Interviewer: A tyrosine on one of the target's helices sits among acidic and basic neighbours, with both loop and framework residues of a nanobody gathered around it. The target is phosphomannomutase from Synergistales.

Its sequence is: MLSDIPVYYSTAETRVPCSEETKFEVIEKIKESALKDFDAITVDGVRILYPRGWGLVRASNTQPVLVARAEGKTQKDLEEYAADLKYRMMKAGVEDFDWEY

The starting nanobody is: QVQLVETGGGSVQAGDSLTLSCAASERLSRIALLGWYRQVPGKEREPVAALLVFSGRTNYADSVEGRFTISRDNAKNTMYLRMSSLKPEDTAVYYCAAIALSGRGRLRTYWGQGTQVTVSS

This is the structural model for those sequences.
């Protein structure tokens, strides 16, 4: 029996419009940006490894969208990591969006 | 709701400096990111500079790195963009933005109305 499961703070999976023609190029730009500042797992999209959480973005295989999510150990961590990932997405050409929860 | 208000825009010559200011109509709680964006007519709004409030980390567009500096004065609840070595291609409407908690405890993006910066050669 599990006595405790750590509570992490997260966004919901958020779908963000991105054209079929550009979505993989956008992912590559985000990978490049992230790797300058953080470790990242790049097998399927990019998972940015923040000090106390992570941010994930990948291109959908079936729809013209990116799929993104962020987690943090505290609410403040989540807020910063979600904001950082969104900024990198917009820098790569993604239009403004609001996170879902 | 909170409104962001930019000031300090105007017309200058290439090589000049200009500082933009951004203030909120009321205090935002728990700001995660403060940013400056710009837009040239007919193009999408693009990020220029960002400040991650908790860590203090900054990030800049490649085209402005080394020339622009984002900063915040916590006492005045005001954000700044100091722009130096201005070029004609920096001509745009500049918007400030904040990603902060709303009254419902969710991250929202708050936008200013924009201020024009025009750089003549």
């Amino acid at each position: 029996m599990l006595s405790d499961i750590p509570v992490y703070y997260s966004t919901a999976e958020t779908r963000v419009p991105c054209s079929e023609e550009t979505k993989f190029e956008v992912i590559e730009k985000i990978k490049e940006s992230a790797l300058k500042d953080f470790d990242a797992i790049t097998v399927d999209g990019v998972r940015i490894l923040y000090p106390r959480g992570w941010g994930l973005v990948r291109a959908s295989n079936t729809q013209p969208v990116l799929v993104a999510r962020a987690e943090g150990k505290t609410q403040k961590d989540l807020e910063e990591y979600a904001a950082d990932l969104k900024y990198r997405m917009m820098k790569a050409g993604v239009e403004d969006f609001d996170w879902e929860y | 709701q909170v409104q962001l208000v930019e000031t300090g825009g105007g017309s200058v010559q290439a090589g000049d400096s200009l500082t933009l200011s951004c203030a909120a109509s009321e205090r935002l709680s728990r700001i995660a990111l403060l940013g400056w964006y710009r837009q040239v007519p007919g193009k999408e709004r693009e990020p220029v500079a960002a400040l991650l409030v908790f860590s203090g980390r900054t990030n800049y567009a490649d085209s402005v790195e080394g020339r622009f500096t984002i900063s915040r004065d916590n006492a005045k609840n005001t954000m700044y963009l100091r722009m130096s070595s201005l070029k004609p291609e920096d001509t745009a409407v500049y918007y400030c933005a904040a990603i902060a908690l709303s009254g419902r405890g969710r991250l929202r993006t708050y936008w200013g109305q924009g201020t024009q910066v025009t750089v003549s050669s």

How should we read the comparisons?

Designer: All structures here are computed, and so is every verdict on whether a mutation strengthens binding, weakens it or leaves it alone; nothing is measured. Each variant is made from the running best and compared with it. Numbering is sequential along each chain, with no antibody scheme, which makes that target tyrosine Tyr87.

Interviewer: What does R30N do in the binder's CDR1?

Designer: It is predicted to be harmless, with no gain, so the starting design remains the running best. Arg30 forms a salt bridge with target Glu79, whereas the shorter, neutral asparagine only grazes target Lys76. Elsewhere, binder Ser29 gains a backbone hydrogen bond with Lys76, and binder Arg108 pairs with target Asp98. Those additions may offset the lost bridge.

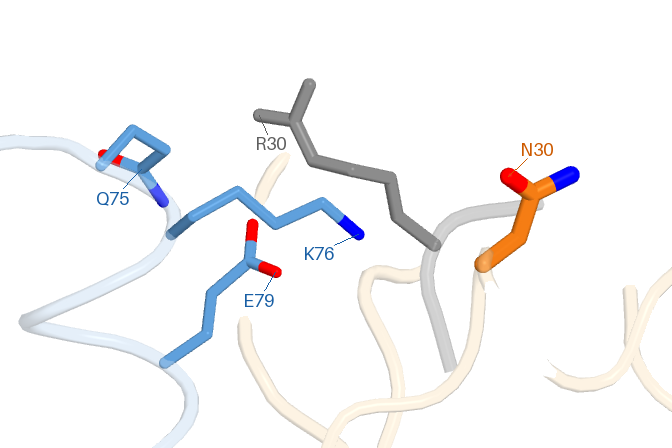
R30N beside target Gln75, Lys76 and Glu79, with the old side chain in gray, the new one in orange and target residues in blue. Throughout, dashed lines are the polar contacts of just the one model drawn; some don't hold up in repeat predictions, and the text doesn't count them.

Interviewer: And F54S, in CDR2?

Designer: It comes out level in the prediction and is not carried forward. Phe54 lies against target Lys76 and Glu80 and makes a backbone hydrogen bond with Glu80. Serine gives up the ring's contacts but keeps that bond, which suggests that the ring contributes little.

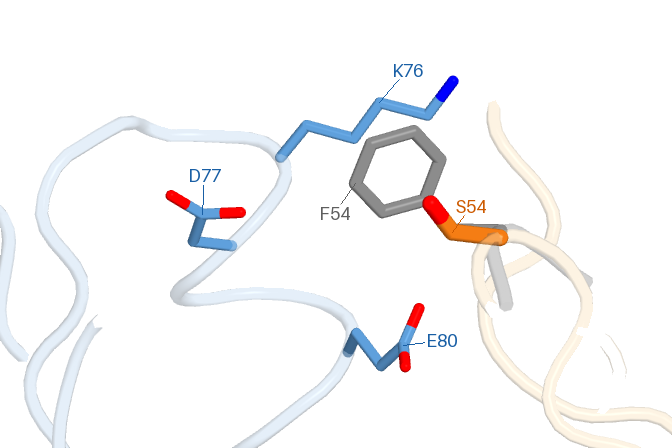
F54S with target Lys76, Asp77 and Glu80.

Interviewer: What about A32P, back in CDR1?

Designer: That variant is predicted to bind far better and becomes the running best. Proline rests against target Glu79, just as alanine does, so the differences lie elsewhere. Binder Asn59 gains a hydrogen bond to target Asp37, while binder Ile99 and Leu107 gain contact with target Lys86 and Ala82, respectively. The salt bridges from binder Arg30 to Glu79 and binder Arg57 to Asp37 disappear.

Proline's ring restricts the backbone, so it may hold CDR1 in a shape that seats the other loops better. That is an inference, since its own contact doesn't explain the gain.

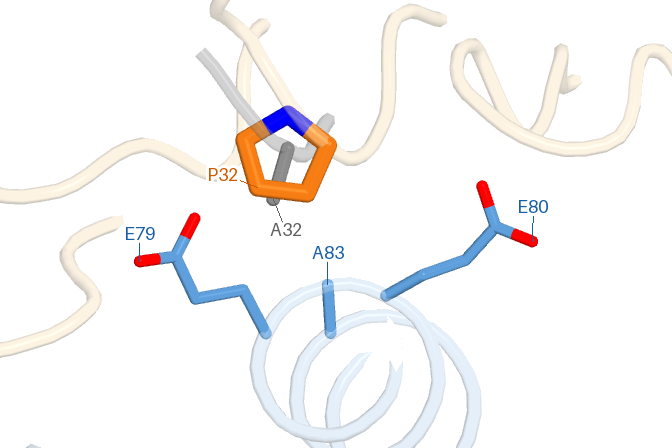
A32P with target Glu79, Glu80 and Ala83.

Interviewer: With Pro32 in place, how does R57T in CDR2 fare?

Designer: Affinity is expected to stay about the same, and the running best keeps its arginine. Arg57 hydrogen-bonds to the backbone of target Asp37 and leans on target Phe38. Threonine loses the bond and scarcely reaches the ring, so the arginine's contacts seem to bring little net benefit.

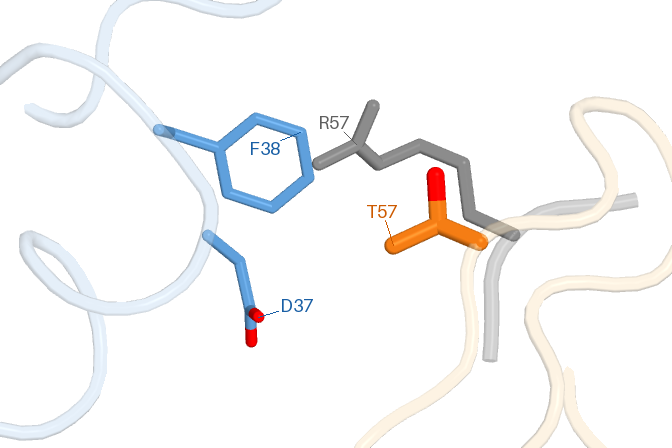
R57T with target Asp37 and Phe38.

Interviewer: What happens when L52R and N59W are made together in CDR2?

Designer: The pair is predicted to destabilize the complex greatly and is dropped. In the running best, Leu52 nestles against target Glu80 and Asp84. Asn59 hydrogen-bonds to target Asp37, Tyr87 and Lys91 and also lies against that tyrosine. The variant has no reliable modelled placement, so its contacts are unknown. Both replacements are bulkier and might crowd the interface, but the blame can't be assigned to either.

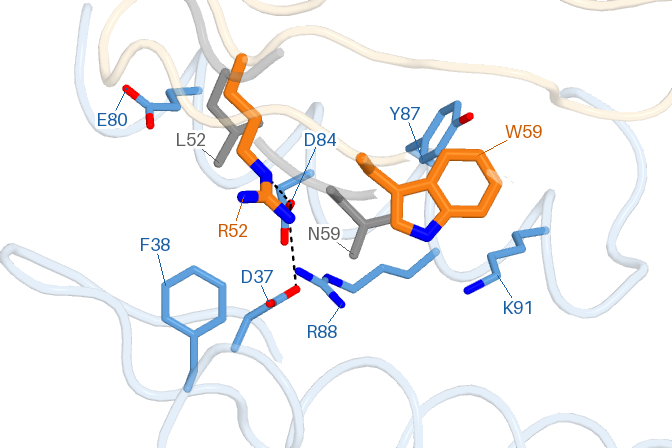
L52R and N59W with target Asp37, Glu80, Asp84, Tyr87 and Lys91.

Interviewer: How does F54H compare with the running best?

Designer: It is predicted to be harmless but no improvement, so Phe54 stays. Histidine retains the backbone hydrogen bond and the contact with target Glu80, and trades contact with target Lys76 for a hydrogen bond to target Asp77. An extra hydrogen bond need not pay, because polar groups give up bonds to water to form it.

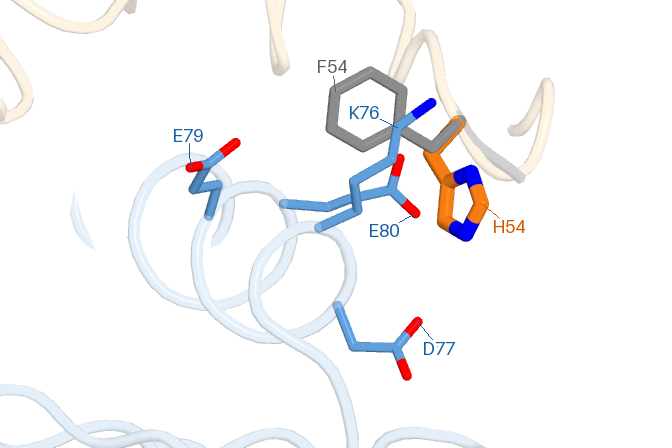
F54H with target Lys76, Asp77, Glu79 and Glu80.

Interviewer: In CDR3, what is the effect of L107V?

Designer: It comes out far behind in the prediction, and leucine is retained. Leu107 touches target Glu79, Ala82, Ala83 and Trp99 and makes a backbone hydrogen bond with target Lys86. Valine keeps only the Trp99 contact. Small alanines leave room on a helix surface for a visiting side chain, and valine, shorter and branched nearer the backbone, probably can't fill it as leucine does.

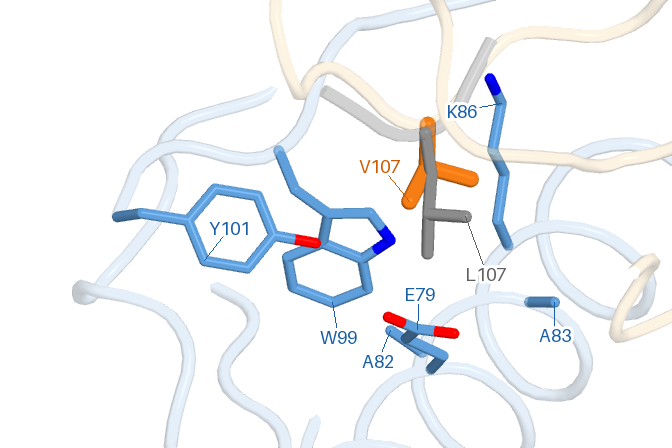
L107V with target Glu79, Ala82, Ala83, Lys86 and Trp99.

Interviewer: And R57I, in CDR2?

Designer: This mutation is predicted to be helpful and joins Pro32 in the running best. Isoleucine loses the arginine's hydrogen bond to the backbone of target Asp37 but stays against target Phe38. Binder Pro47 also loses contact with target Tyr87. A compact hydrophobic side chain plausibly suits the phenyl ring better than a flexible, charged one. Threonine, smaller and more polar, hardly reaches that ring, which could explain why it brings no gain.

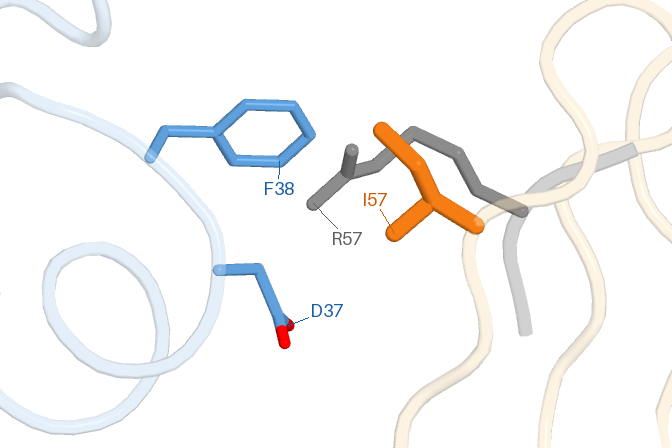
R57I with target Asp37 and Phe38.

Interviewer: What does L107Y do in CDR3?

Designer: It is expected to reduce affinity sharply, so it is left out. Leucine's contacts with target Ala82, Ala83 and Trp99 vanish, along with the backbone hydrogen bond with target Lys86. Tyrosine instead meets target Glu79 and Tyr101, hydrogen-bonding to the glutamate. Binder Pro32 gains contact with Ala83, but binder Leu101 leaves Glu79, and binder Glu65 loses a salt bridge with target Lys36. Taken with valine, this suggests that the spot selects for leucine's shape.

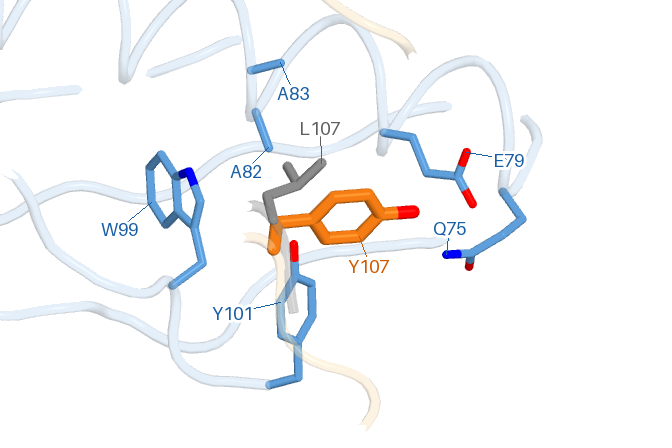
L107Y with target Glu79, Ala82, Ala83, Trp99 and Tyr101.

Interviewer: How about F54L in CDR2 combined with T109V in CDR3?

Designer: Together they come out ahead in the prediction, and both enter the running best. Leu54 keeps the contact with target Lys76 and the backbone hydrogen bond with target Glu80, though it no longer presses against that glutamate. Thr109 only brushes target Lys86, Met90 and Asp96, whereas Val109 settles against Met90. Binder Pro47 also regains target Tyr87. Replacing a hydroxyl with a methyl should suit methionine's nonpolar side chain, but neither mutation can be credited alone.

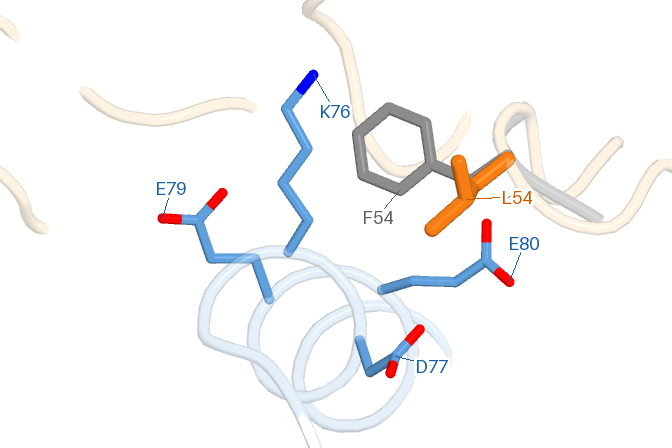
F54L with target Lys76, Asp77, Glu79 and Glu80.

Interviewer: What is the prediction for L52N, in CDR2?

Designer: The variant is predicted to bind far worse, and the running best stands. Leu52 fits against target Glu80 and Asp84, and with asparagine the nanobody can't be placed with confidence. A polar residue might look natural beside acids, but their side chains also contain nonpolar methylene groups. Leucine may be covering those, or supporting the shape of CDR2.

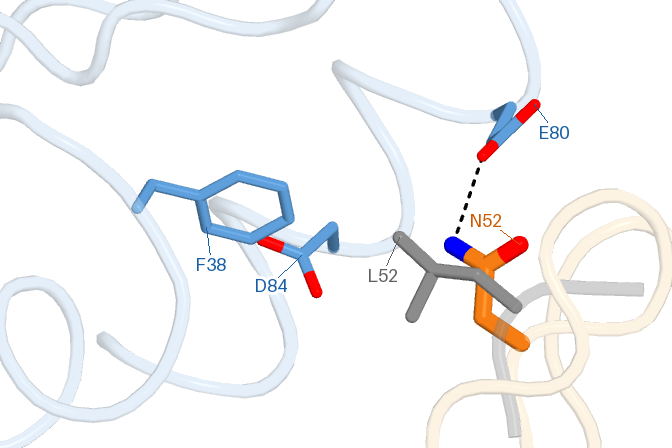
L52N with target Phe38, Glu80 and Asp84.

Interviewer: And I57R with V109T, which restores the starting residues at both positions?

Designer: That combination is predicted to be harmful, so Ile57 and Val109 stay. Arg57 still touches target Phe38 and recovers its hydrogen bond to the backbone of target Asp37. Thr109 exchanges contact with target Met90 for a hydrogen bond to target Asp96. Meanwhile, binder Leu107 gains target Trp99, and binder Val53 loses its backbone hydrogen bond with target Glu80. The hydrophobic pair appears preferable despite the polar pair's new bonds, though the share of each position is unresolved.

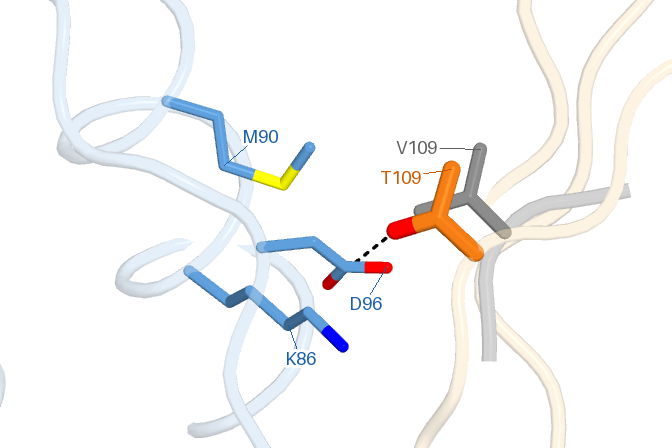
V109T with target Lys86, Met90 and Asp96.

Interviewer: What comes of pairing L52R with N59F?

Designer: The variant falls far behind in the prediction and is set aside. No dependable arrangement emerges to show what replaces Leu52's fit against target Glu80 and Asp84. Phenylalanine's side chain cannot make Asn59's hydrogen bonds to target Asp37, Tyr87 and Lys91. Still, both aromatic replacements at binder position 59 come with L52R, which could account for the losses by itself.

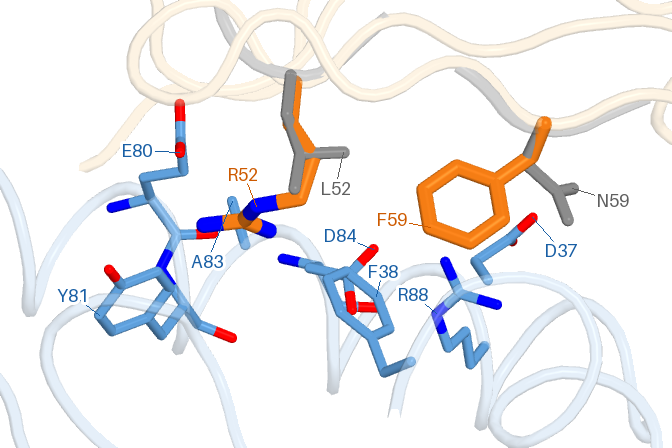
L52R and N59F, laid onto the earlier design's pose, with target Asp37, Phe38, Glu80, Asp84 and Arg88.

Interviewer: And L52D on its own?

Designer: It is predicted to be very harmful, so Leu52 remains. Again the variant's position on the target is uncertain. Aspartate would bring a negative charge to where leucine meets target Glu80 and Asp84, and repulsion is plausible. But neutral asparagine also fares badly, so losing leucine's nonpolar bulk and shape is the more general explanation.

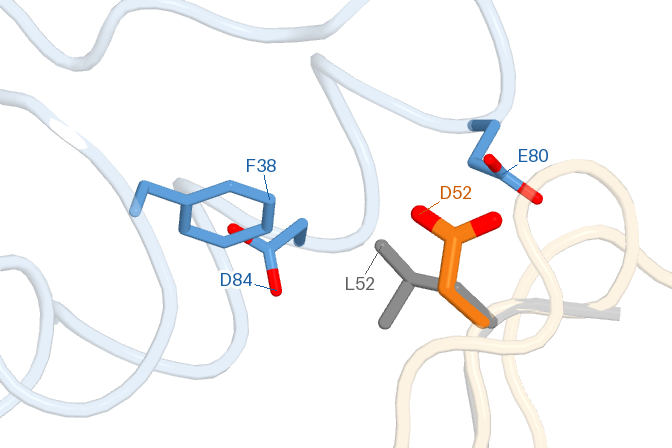
L52D, laid onto the earlier design's pose, with target Phe38, Glu80 and Asp84.

Interviewer: How does I57V fare?

Designer: It is predicted to bind about equally well, and the running best keeps isoleucine. Valine preserves the contact with target Phe38 and adds one with target Asp37. Being a carbon shorter seems tolerable here, provided a hydrophobic side chain still meets the ring.

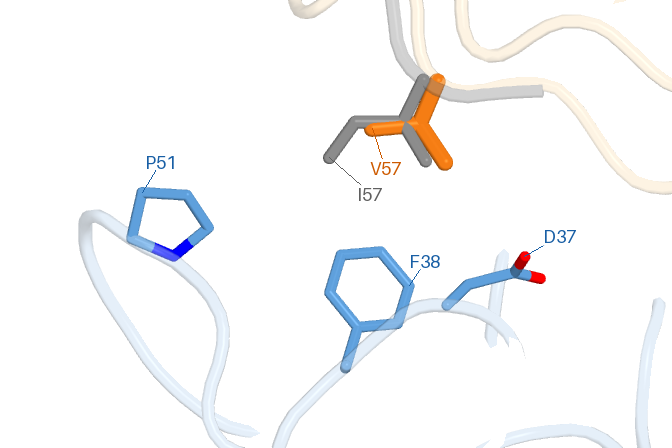
I57V with target Asp37, Phe38 and Pro51.

Interviewer: What about R108P, in CDR3?

Designer: That is predicted to destabilize the complex severely and is not kept. Arg108 forms a salt bridge with target Asp98, while proline merely skims target Lys86. Binder Pro32 gains contact with target Glu80, and binder Leu107 with target Trp99. However, binder Val53 loses its backbone bond with Glu80, binder Asn59 no longer lies against target Tyr87, and binder Glu65 loses its bridge to target Lys36. Proline removes the charge and may also bend CDR3 enough to shift the whole nanobody.

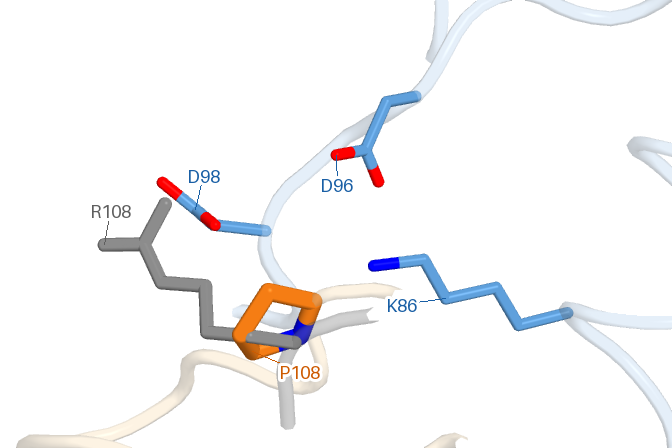
R108P with target Lys86, Asp96 and Asp98.

Interviewer: And L52V together with I57T?

Designer: They are expected to reduce affinity greatly, and neither is adopted. Leu52 meets target Glu80 and Asp84, and Ile57 meets target Phe38, but the variant's placement is too uncertain for a comparison. The shorter valine may fail to fill leucine's space, in keeping with the other replacements there. Threonine may also weaken the Phe38 contact, so the effects can't be separated.

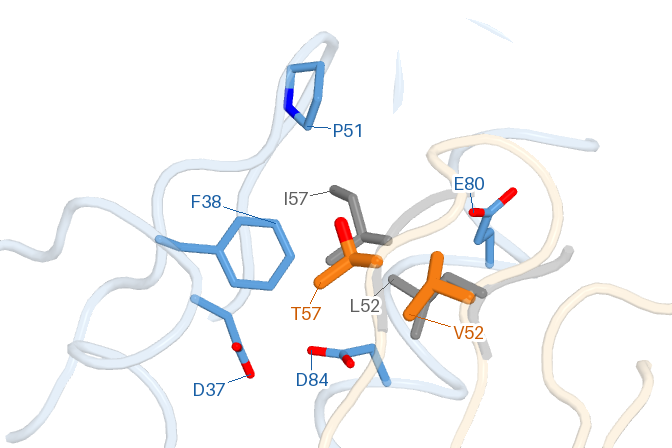
L52V and I57T with target Asp37, Phe38, Pro51, Glu80 and Asp84.

Interviewer: Which design is best overall?

Designer: The one carrying A32P, F54L, R57I and T109V, which is predicted to bind far better than the starting nanobody and has a confidently modelled interface.

Its sequence is: QVQLVETGGGSVQAGDSLTLSCAASERLSRIPLLGWYRQVPGKEREPVAALLVLSGITNYADSVEGRFTISRDNAKNTMYLRMSSLKPEDTAVYYCAAIALSGRGRLRVYWGQGTQVTVSS

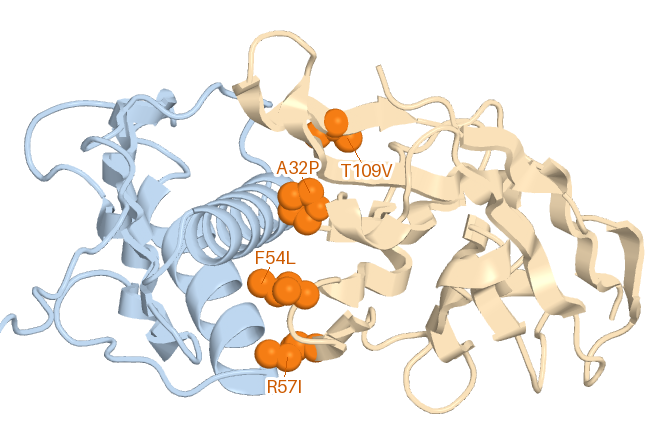
The whole final complex, with the target in pale blue, the binder in pale orange and the side chains changed by A32P, F54L, R57I and T109V as orange spheres.

Interviewer: So what does this target want from a binder?

Designer: Although the site is rich in charges, the predictions favor well-fitted nonpolar side chains. On the binder, that means Leu52 against target Glu80 and Asp84, Leu107 over target Ala82 and Ala83, and isoleucine or valine at position 57 against target Phe38. Proline at binder position 32, beside target Glu79, gives the largest predicted gain. Binder Val109 against target Met90 is favored too, though only ever assessed alongside another mutation. Binder position 54 tolerates varied side chains, all of which keep the backbone bond with Glu80.

In the model, target Tyr87 is surrounded by binder Leu33, Tyr37, Pro47, Ala50, Asn59 and Ile99, although their individual importance is untested. Polar support comes from the hydrogen bonds of binder Ser55 and Asn59, from binder Arg108 paired with target Asp98, and from binder Asp62 and Glu65 paired with target Lys36.

The predictions disfavor replacing Leu52, even with a charge that looks complementary, at least when Asn59 changes too. They also disfavor valine or tyrosine at binder position 107, proline at 108, and trading the hydrophobic pair at 57 and 109 for hydrogen bonds.